# Interface edits in a minibinder against ribosomal silencing factor RsfS

The target was RsfS from Bacteroidota, a protein that inhibits the joining of ribosomal subunits. The site comprised a sheet face, neighboring loops and a helical segment rich in aromatic residues and leucines.

Target sequence: MDKLIETIVSAIEDKKGKNIVSLDLSGFDGAICSHFVVCNADSTTQVCAIAAEIEEKVFEKLGEKVWRIEGQQNGVWVAMDYVDVVVHIFQTELRSFYKLEELWADAPLVKYEYEE

Starting 78-residue binder: MSRRTARHIAEVILGVEDPEDARIFVSFGLIPLSRDYDDRMEVFRVLNARRAAGASREEIVEALVPAIMELVEKARRQ

Structure prediction before any mutation:
Amino acid sequence: MDKLIETIVSAIEDKKGKNIVSLDLSGFDGAICSHFVVCNADSTTQVCAIAAEIEEKVFEKLGEKVWRIEGQQNGVWVAMDYVDVVVHIFQTELRSFYKLEELWADAPLVKYEYEE
Amino acid sequence: MSRRTARHIAEVILGVEDPEDARIFVSFGLIPLSRDYDDRMEVFRVLNARRAAGASREEIVEALVPAIMELVEKARRQ
């Protein structure tokens, strides 16, 4: 679990993903997945590049295959479902439009600092 | 799940106005409540049907709350 999230965050950082947070859903009453990892990028090309890097790095480092990817064709919102962890990659404008963190506002949140 | 929590979830879902955006949001946003894709999409179906019928915001929220609570209850029985 910790290694999966670590690898995902590292891949996002390598492709300069912004505003990386994780939401710990494991304590939420009724929750069946343990974490969301959320980030954004300024272009659809960068969103897709982040998704590709995550898939490659997680498989190469951990041997884990993504169960489902949705939205990859448009690059506006891509969701990568690793069953216990779901990664959400937004184009920057849409992240503020979708209130994903608000949906799970009671979940403990970790912010990952982006170095320039 | 409390009715208050379900209402909060319903209100956030309703804030997504575009039907395809709402479908995607429900599809992935509610994964913490249920592993069953078809059960999660029932919540979207309720939203979509009420919007198509011209229901008010409050009418839609009142329809979504029991759908969300049933989603959680059904997942617990599995």

All structures and outcomes were computed, and experiments might show different effects. Each mutant was made from and compared with the incumbent, the best design so far. Edits were carried forward only where stated.

(1) D21N altered Asp21 in binder helix 2, which hydrogen-bonded to and lay against target Tyr98. The edit did not appreciably move predicted binding. Asn21 made no steady contact, suggesting that the aspartate's interaction contributed little.

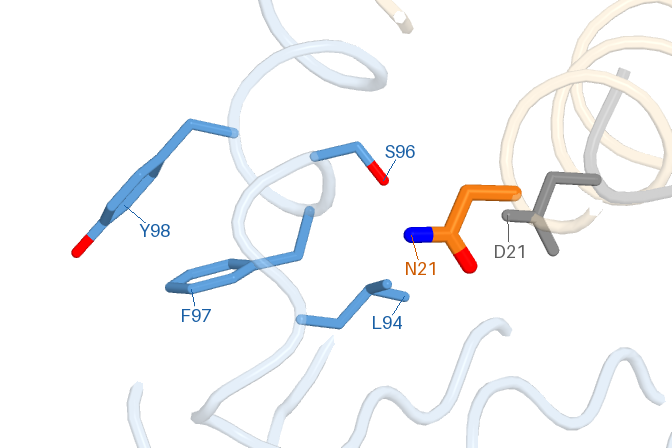
D21N near target Phe97 and Tyr98, with the old side chain gray, the new one orange and target residues blue. These views use one predicted model apiece and draw its polar contacts as dashes; the text goes by what most predictions agree on, which may be fewer bonds.

(2) L30W+P32W+R35I altered helix 2 and the following loop. Binder Leu30 grazed target Leu103 and Trp104, and Arg35 touched target Ile32. Binder Pro32 sat against target Leu25, Cys33, Phe36 and Trp104, sharing a backbone hydrogen bond with target Ile32. Introduced into the incumbent, the edits produced a predicted loss in binding. The mutant could not be placed reliably, perhaps because the tryptophans were too bulky.

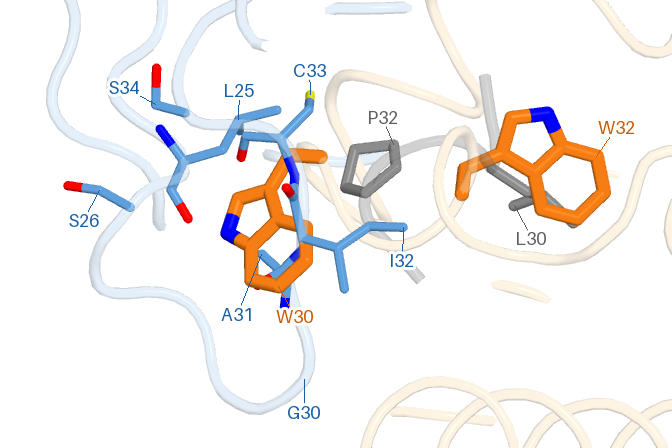
P32W and L30W, overlaid on the incumbent's pose, near target Leu25, Ile32 and Cys33.

(3) P32A shrank the same proline, beside target Phe36 and Trp104. The computed binding verdict was favorable, and the edit was retained. Ala32 kept both aromatic contacts and the backbone bond but left target Leu25 and Cys33. A smaller residue probably fitted better where the two backbones met.

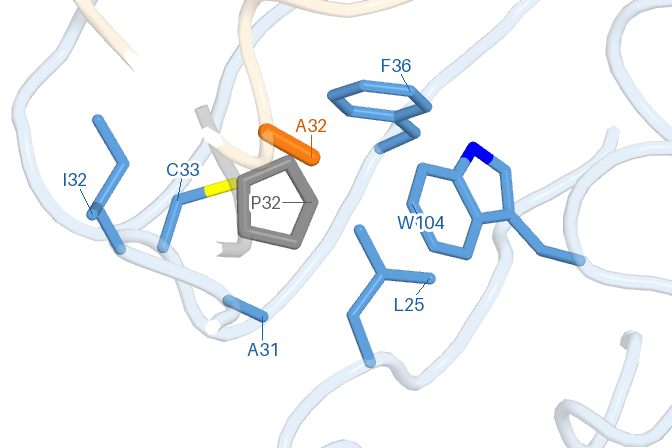
P32A beside target Ile32, Phe36 and Trp104.

(4) D21S+I24M replaced binder Asp21, by now without a steady contact, and Ile24, which touched target Trp77. The binder's modelled hold tightened, and both edits were retained. Ser21 met target Phe97 and Tyr98, with a backbone hydrogen bond to the latter, while Met24 spanned target Trp77 and Tyr98. Flexible methionine and uncharged serine may have suited this aromatic patch, but their contributions were not separated.

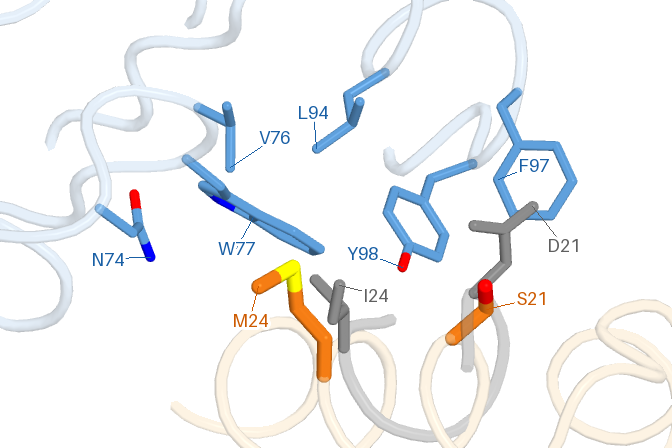
D21S and I24M near target Trp77, Phe97 and Tyr98.

(5) H8Y+L33F altered His8 in binder helix 1, hydrogen-bonded to the backbone of target Glu102, and Leu33 in helix 2, against target Gly30 and Trp104. Once the edits were introduced, the predicted interaction weakened greatly. Both positions kept their partners, with Tyr8 adding target Leu103 and Phe33 adding target Ala31. Binder Thr5, Val12 and Val16 lost contacts, suggesting that the larger rings displaced helix 1.

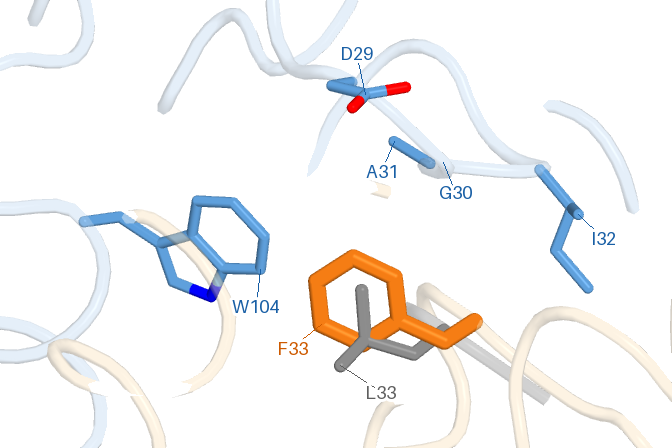
L33F beside target Gly30, Ala31 and Trp104.

(6) V16L+L33F enlarged binder loop residue Val16, against target Phe97 and Tyr98, and Leu33, against target Gly30 and Trp104. The model indicated impaired binding. Both positions kept their partners, but binder His8 and Val12 lost target Glu102, possibly because added bulk shifted helix 1.

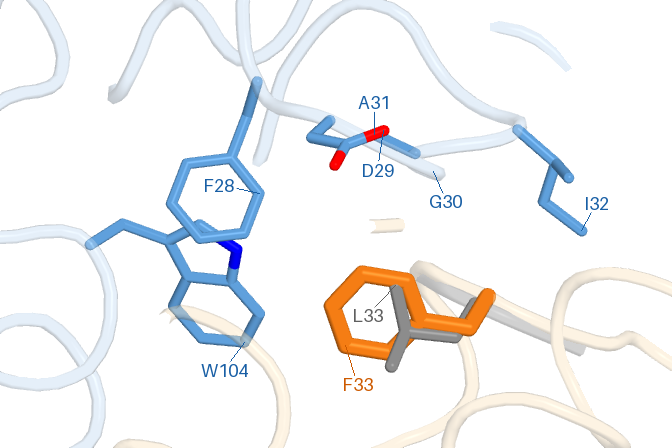
L33F near target Phe28, Gly30 and Trp104.

(7) F28G removed the ring of Phe28 in binder helix 2, which covered target Glu70, Gly71, Trp77 and Ala79. The edit impaired predicted binding. Gly28 only grazed target Trp77 and His88, probably leaving the sheet face poorly covered.

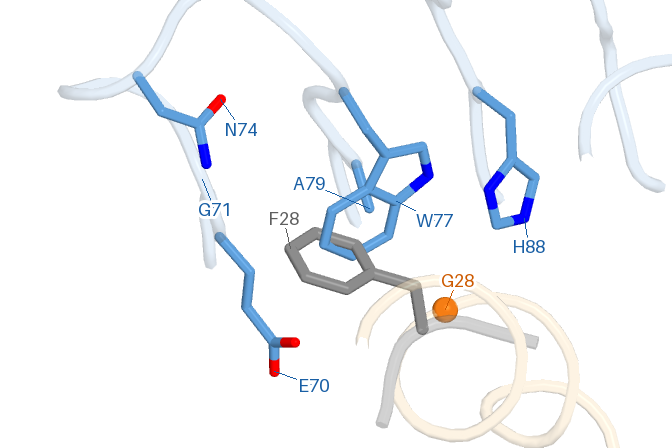
F28G over target Glu70, Trp77 and Ala79.

(8) H8Y alone replaced the histidine bonded to the backbone of target Glu102. It produced a loss in computed binding. Tyr8 kept that bond and touched target Leu103, but binder Val16 lost its aromatic partners and Ser21 its hydrogen bond. The loss was smaller than in mutant 5, suggesting that L33F had added harm there.

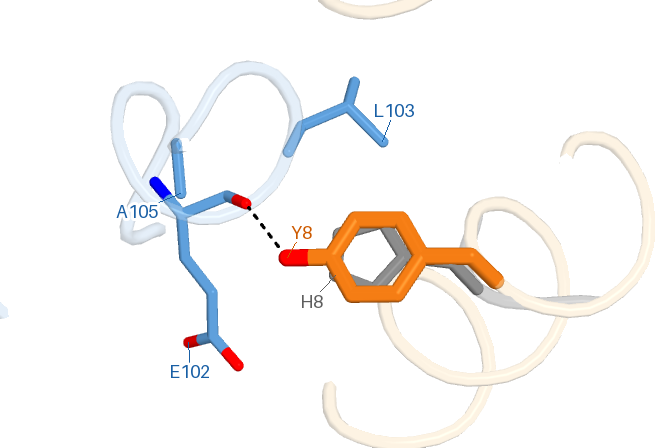
H8Y beside target Glu102 and Leu103.

(9) V12L+L33F enlarged Val12 in binder helix 1, against target Glu102 and Leu103, and Leu33, against target Gly30 and Trp104. The predicted verdict was strongly unfavorable. Phe33 added target Ala31, but binder Leu12 and His8 lost target Glu102, consistent with crowding of a close-fitting surface.

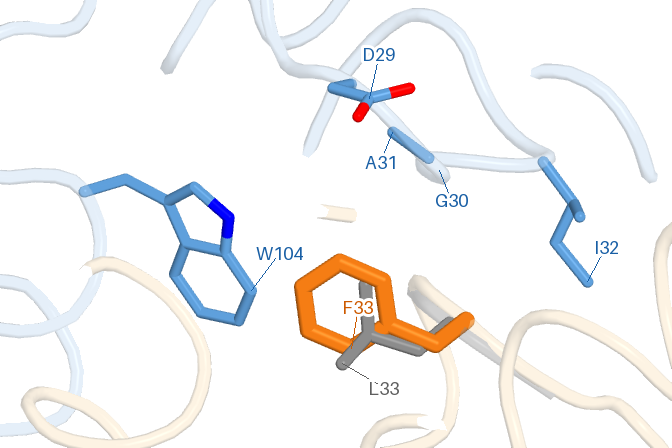
L33F near target Gly30, Ala31 and Trp104.

(10) V16L+F25L+A32G altered binder Val16, against target Phe97 and Tyr98; binder Phe25, against target Trp77, Tyr98, Leu100 and Leu103; and binder Ala32, against target Phe36 and Trp104. The modelled hold tightened, and all three edits were retained. Leu16 touched target Tyr98 and Lys99, Leu25 touched only target Leu103, and Gly32 kept only its backbone bond. Binder Gly29 gained a backbone hydrogen bond to target Trp104, and Leu30 reached target Leu103. The smaller residues may have let helix 2 settle closer.

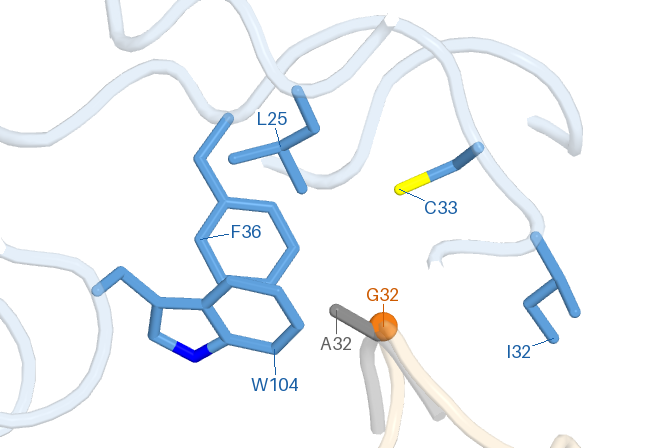
A32G beside target Ile32, Phe36 and Trp104.

(11) H8Y+L33F+F44L altered binder His8, now bonded to the backbones of target Glu102 and Leu103; Leu33, against target Gly30 and Trp104; and Phe44 in helix 3, which had no steady target contact. The computed interaction weakened sharply. Tyr8 lay against both partners but lost the Leu103 bond, a plausible cost. Phe33 added target Phe28, and Leu44 stayed outside the interface.

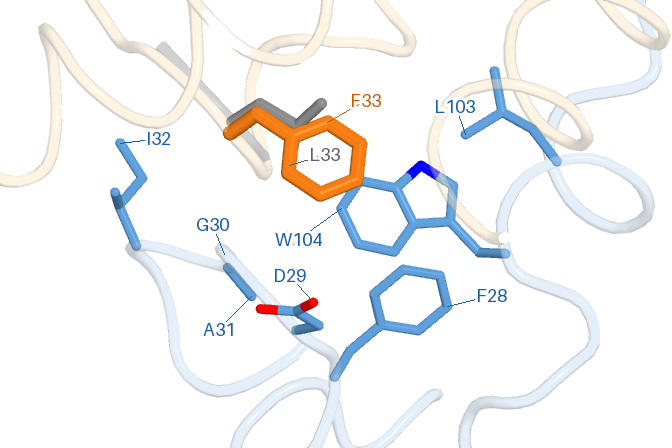
L33F among target Phe28, Gly30 and Trp104.

(12) F28G+G32A+L33F altered binder Phe28, on the target sheet; Gly32, bonded to target Ile32; and Leu33, against target Gly30 and Trp104. The model indicated severely impaired binding. Gly28 scarcely reached the sheet, while Ala32 added target Phe36 and Trp104, and Phe33 added target Ala31. Binder Gly29 and Leu30 lost their recent contacts, suggesting that helix 2 was less well seated.

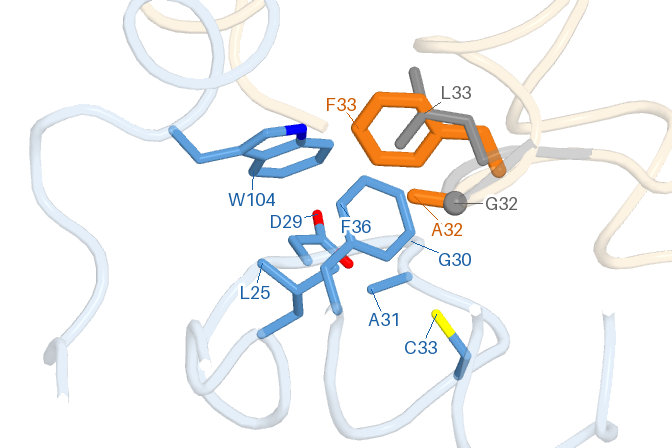
G32A and L33F near target Gly30, Phe36 and Trp104.

(13) V12L+G32A enlarged binder Val12, against target Lys99, Glu102 and Leu103, and the glycine bonded to target Ile32. The pair greatly impaired predicted binding. Ala32 reached target Phe36 and Trp104, but binder Leu12 and Leu16 lost target Lys99, and binder Gly29 and Leu30 again lost contacts. Both sites probably lacked spare room.

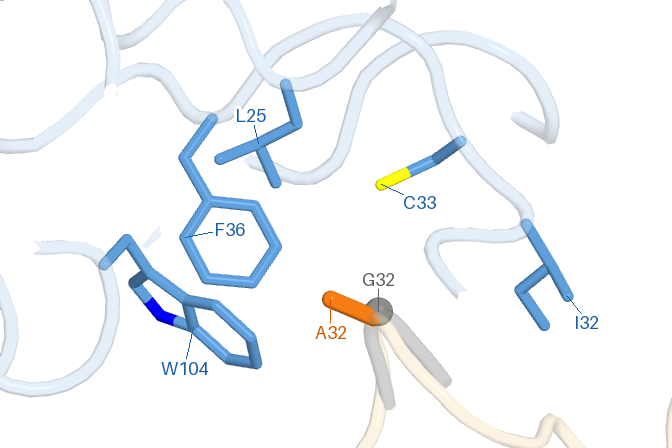
G32A near target Leu25, Phe36 and Trp104.

(14) G32A alone added a methyl group to the glycine bonded to target Ile32. It produced a predicted loss in binding. Ala32 touched target Phe36 and Trp104, but binder Leu30 left target Leu103, as though the methyl propped the helix away. The larger loss in mutant 13 implied a further cost from V12L.

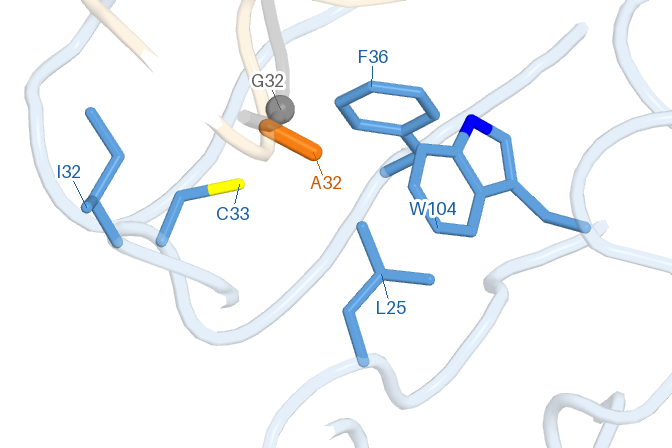
G32A beside target Ile32, Phe36 and Trp104.

(15) H8Y replaced the histidine bonded to the backbones of target Glu102 and Leu103. The computed verdict was unfavorable. Tyr8 kept the first bond but merely rested on Leu103. The compact histidine ring, with two nitrogens, probably matched these backbone groups better.

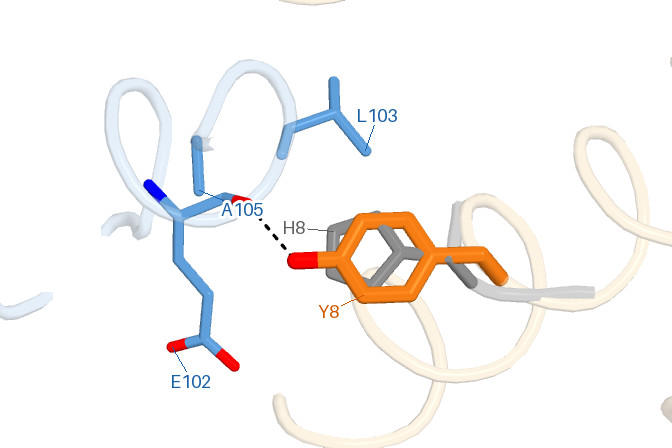
H8Y near target Glu102, Leu103 and Ala105.

(16) H8Y+L33F replaced that histidine and the leucine against target Gly30 and Trp104. The predicted hold loosened. Tyr8 again lost the bond to target Leu103, and Phe33 reached target Phe28 while binder Thr5 lost it. The steeper decline in mutant 11 suggested a cost from F44L, which target contacts did not explain.

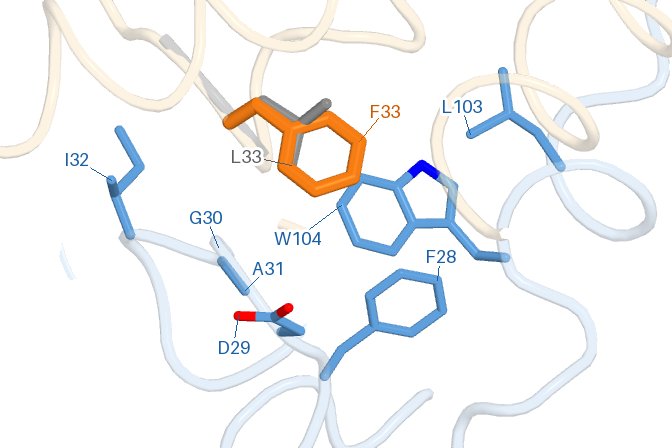
L33F beside target Phe28, Gly30 and Trp104.

(17) F28G removed the binder ring covering target Glu70, Gly71, Trp77 and Ala79. The modelled interaction weakened. Gly28 only brushed target Trp77 and His88, and other contacts persisted. Lost packing was the likely cause, although glycine can also destabilize a helix.

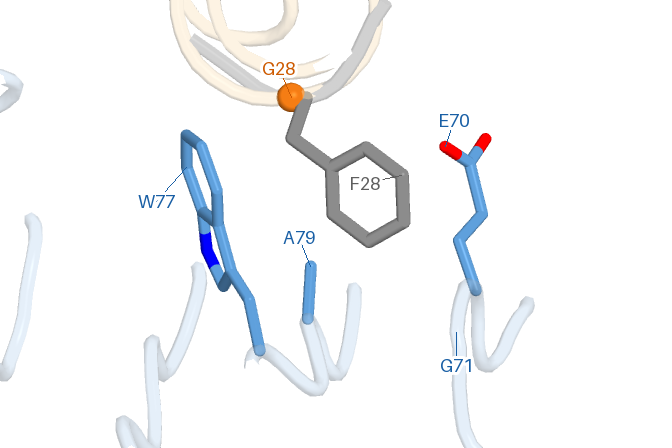
F28G over target Glu70, Gly71, Trp77 and Ala79.

(18) H8Y+G32A altered binder His8, bonded to target Glu102 and Leu103, and Gly32, bonded to target Ile32. The model indicated impaired binding. Ala32 met target Phe36 and Trp104, but target Leu103 lost its bond to binder position 8 and its contact with binder Leu30, apparently repeating the defects of the single edits.

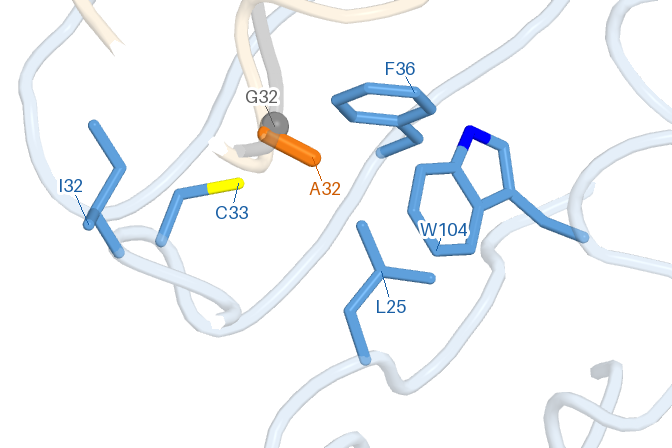
G32A near target Cys33, Phe36 and Trp104.

The best design was mutant 10, which carried V16L+D21S+I24M+F25L+P32G relative to the start and was predicted to bind far better.

Final sequence: MSRRTARHIAEVILGLEDPESARMLVSFGLIGLSRDYDDRMEVFRVLNARRAAGASREEIVEALVPAIMELVEKARRQ

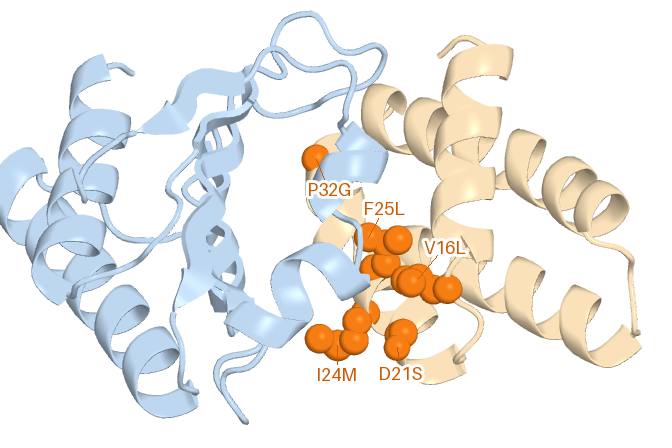
The final complex, with the target pale blue, the binder pale orange and side chains differing from the start as orange spheres.

The predictions favored a binder whose helix 2 fitted closely against the target. At binder position 32, which shared a backbone bond with target Ile32, glycine was preferred to alanine and alanine to proline, despite the side-chain contacts given up. Binder Phe28 supplied a broad ring over target Trp77 and Ala79. In helix 1, hydrogen-bonding His8 and compact Val12 suited target Glu102 and Leu103. Binder Leu16, Ser21 and Met24 offered uncharged side chains around target Tyr98, and Leu25 met target Leu103, although these four were favored only in combinations. Binder Arg35, Arg40 and Arg76 formed salt bridges with target Asp81, Glu70 and Asp29, respectively, but none was tested alone.

The predictions disfavored removing the ring at binder position 28, placing tyrosine at 8 and adding bulk at 32. Leucine at 12 and phenylalanine at 33 also appeared best avoided, although both were tested only alongside other edits. Extra contacts from a larger side chain often came at the expense of hydrogen bonds and packing elsewhere.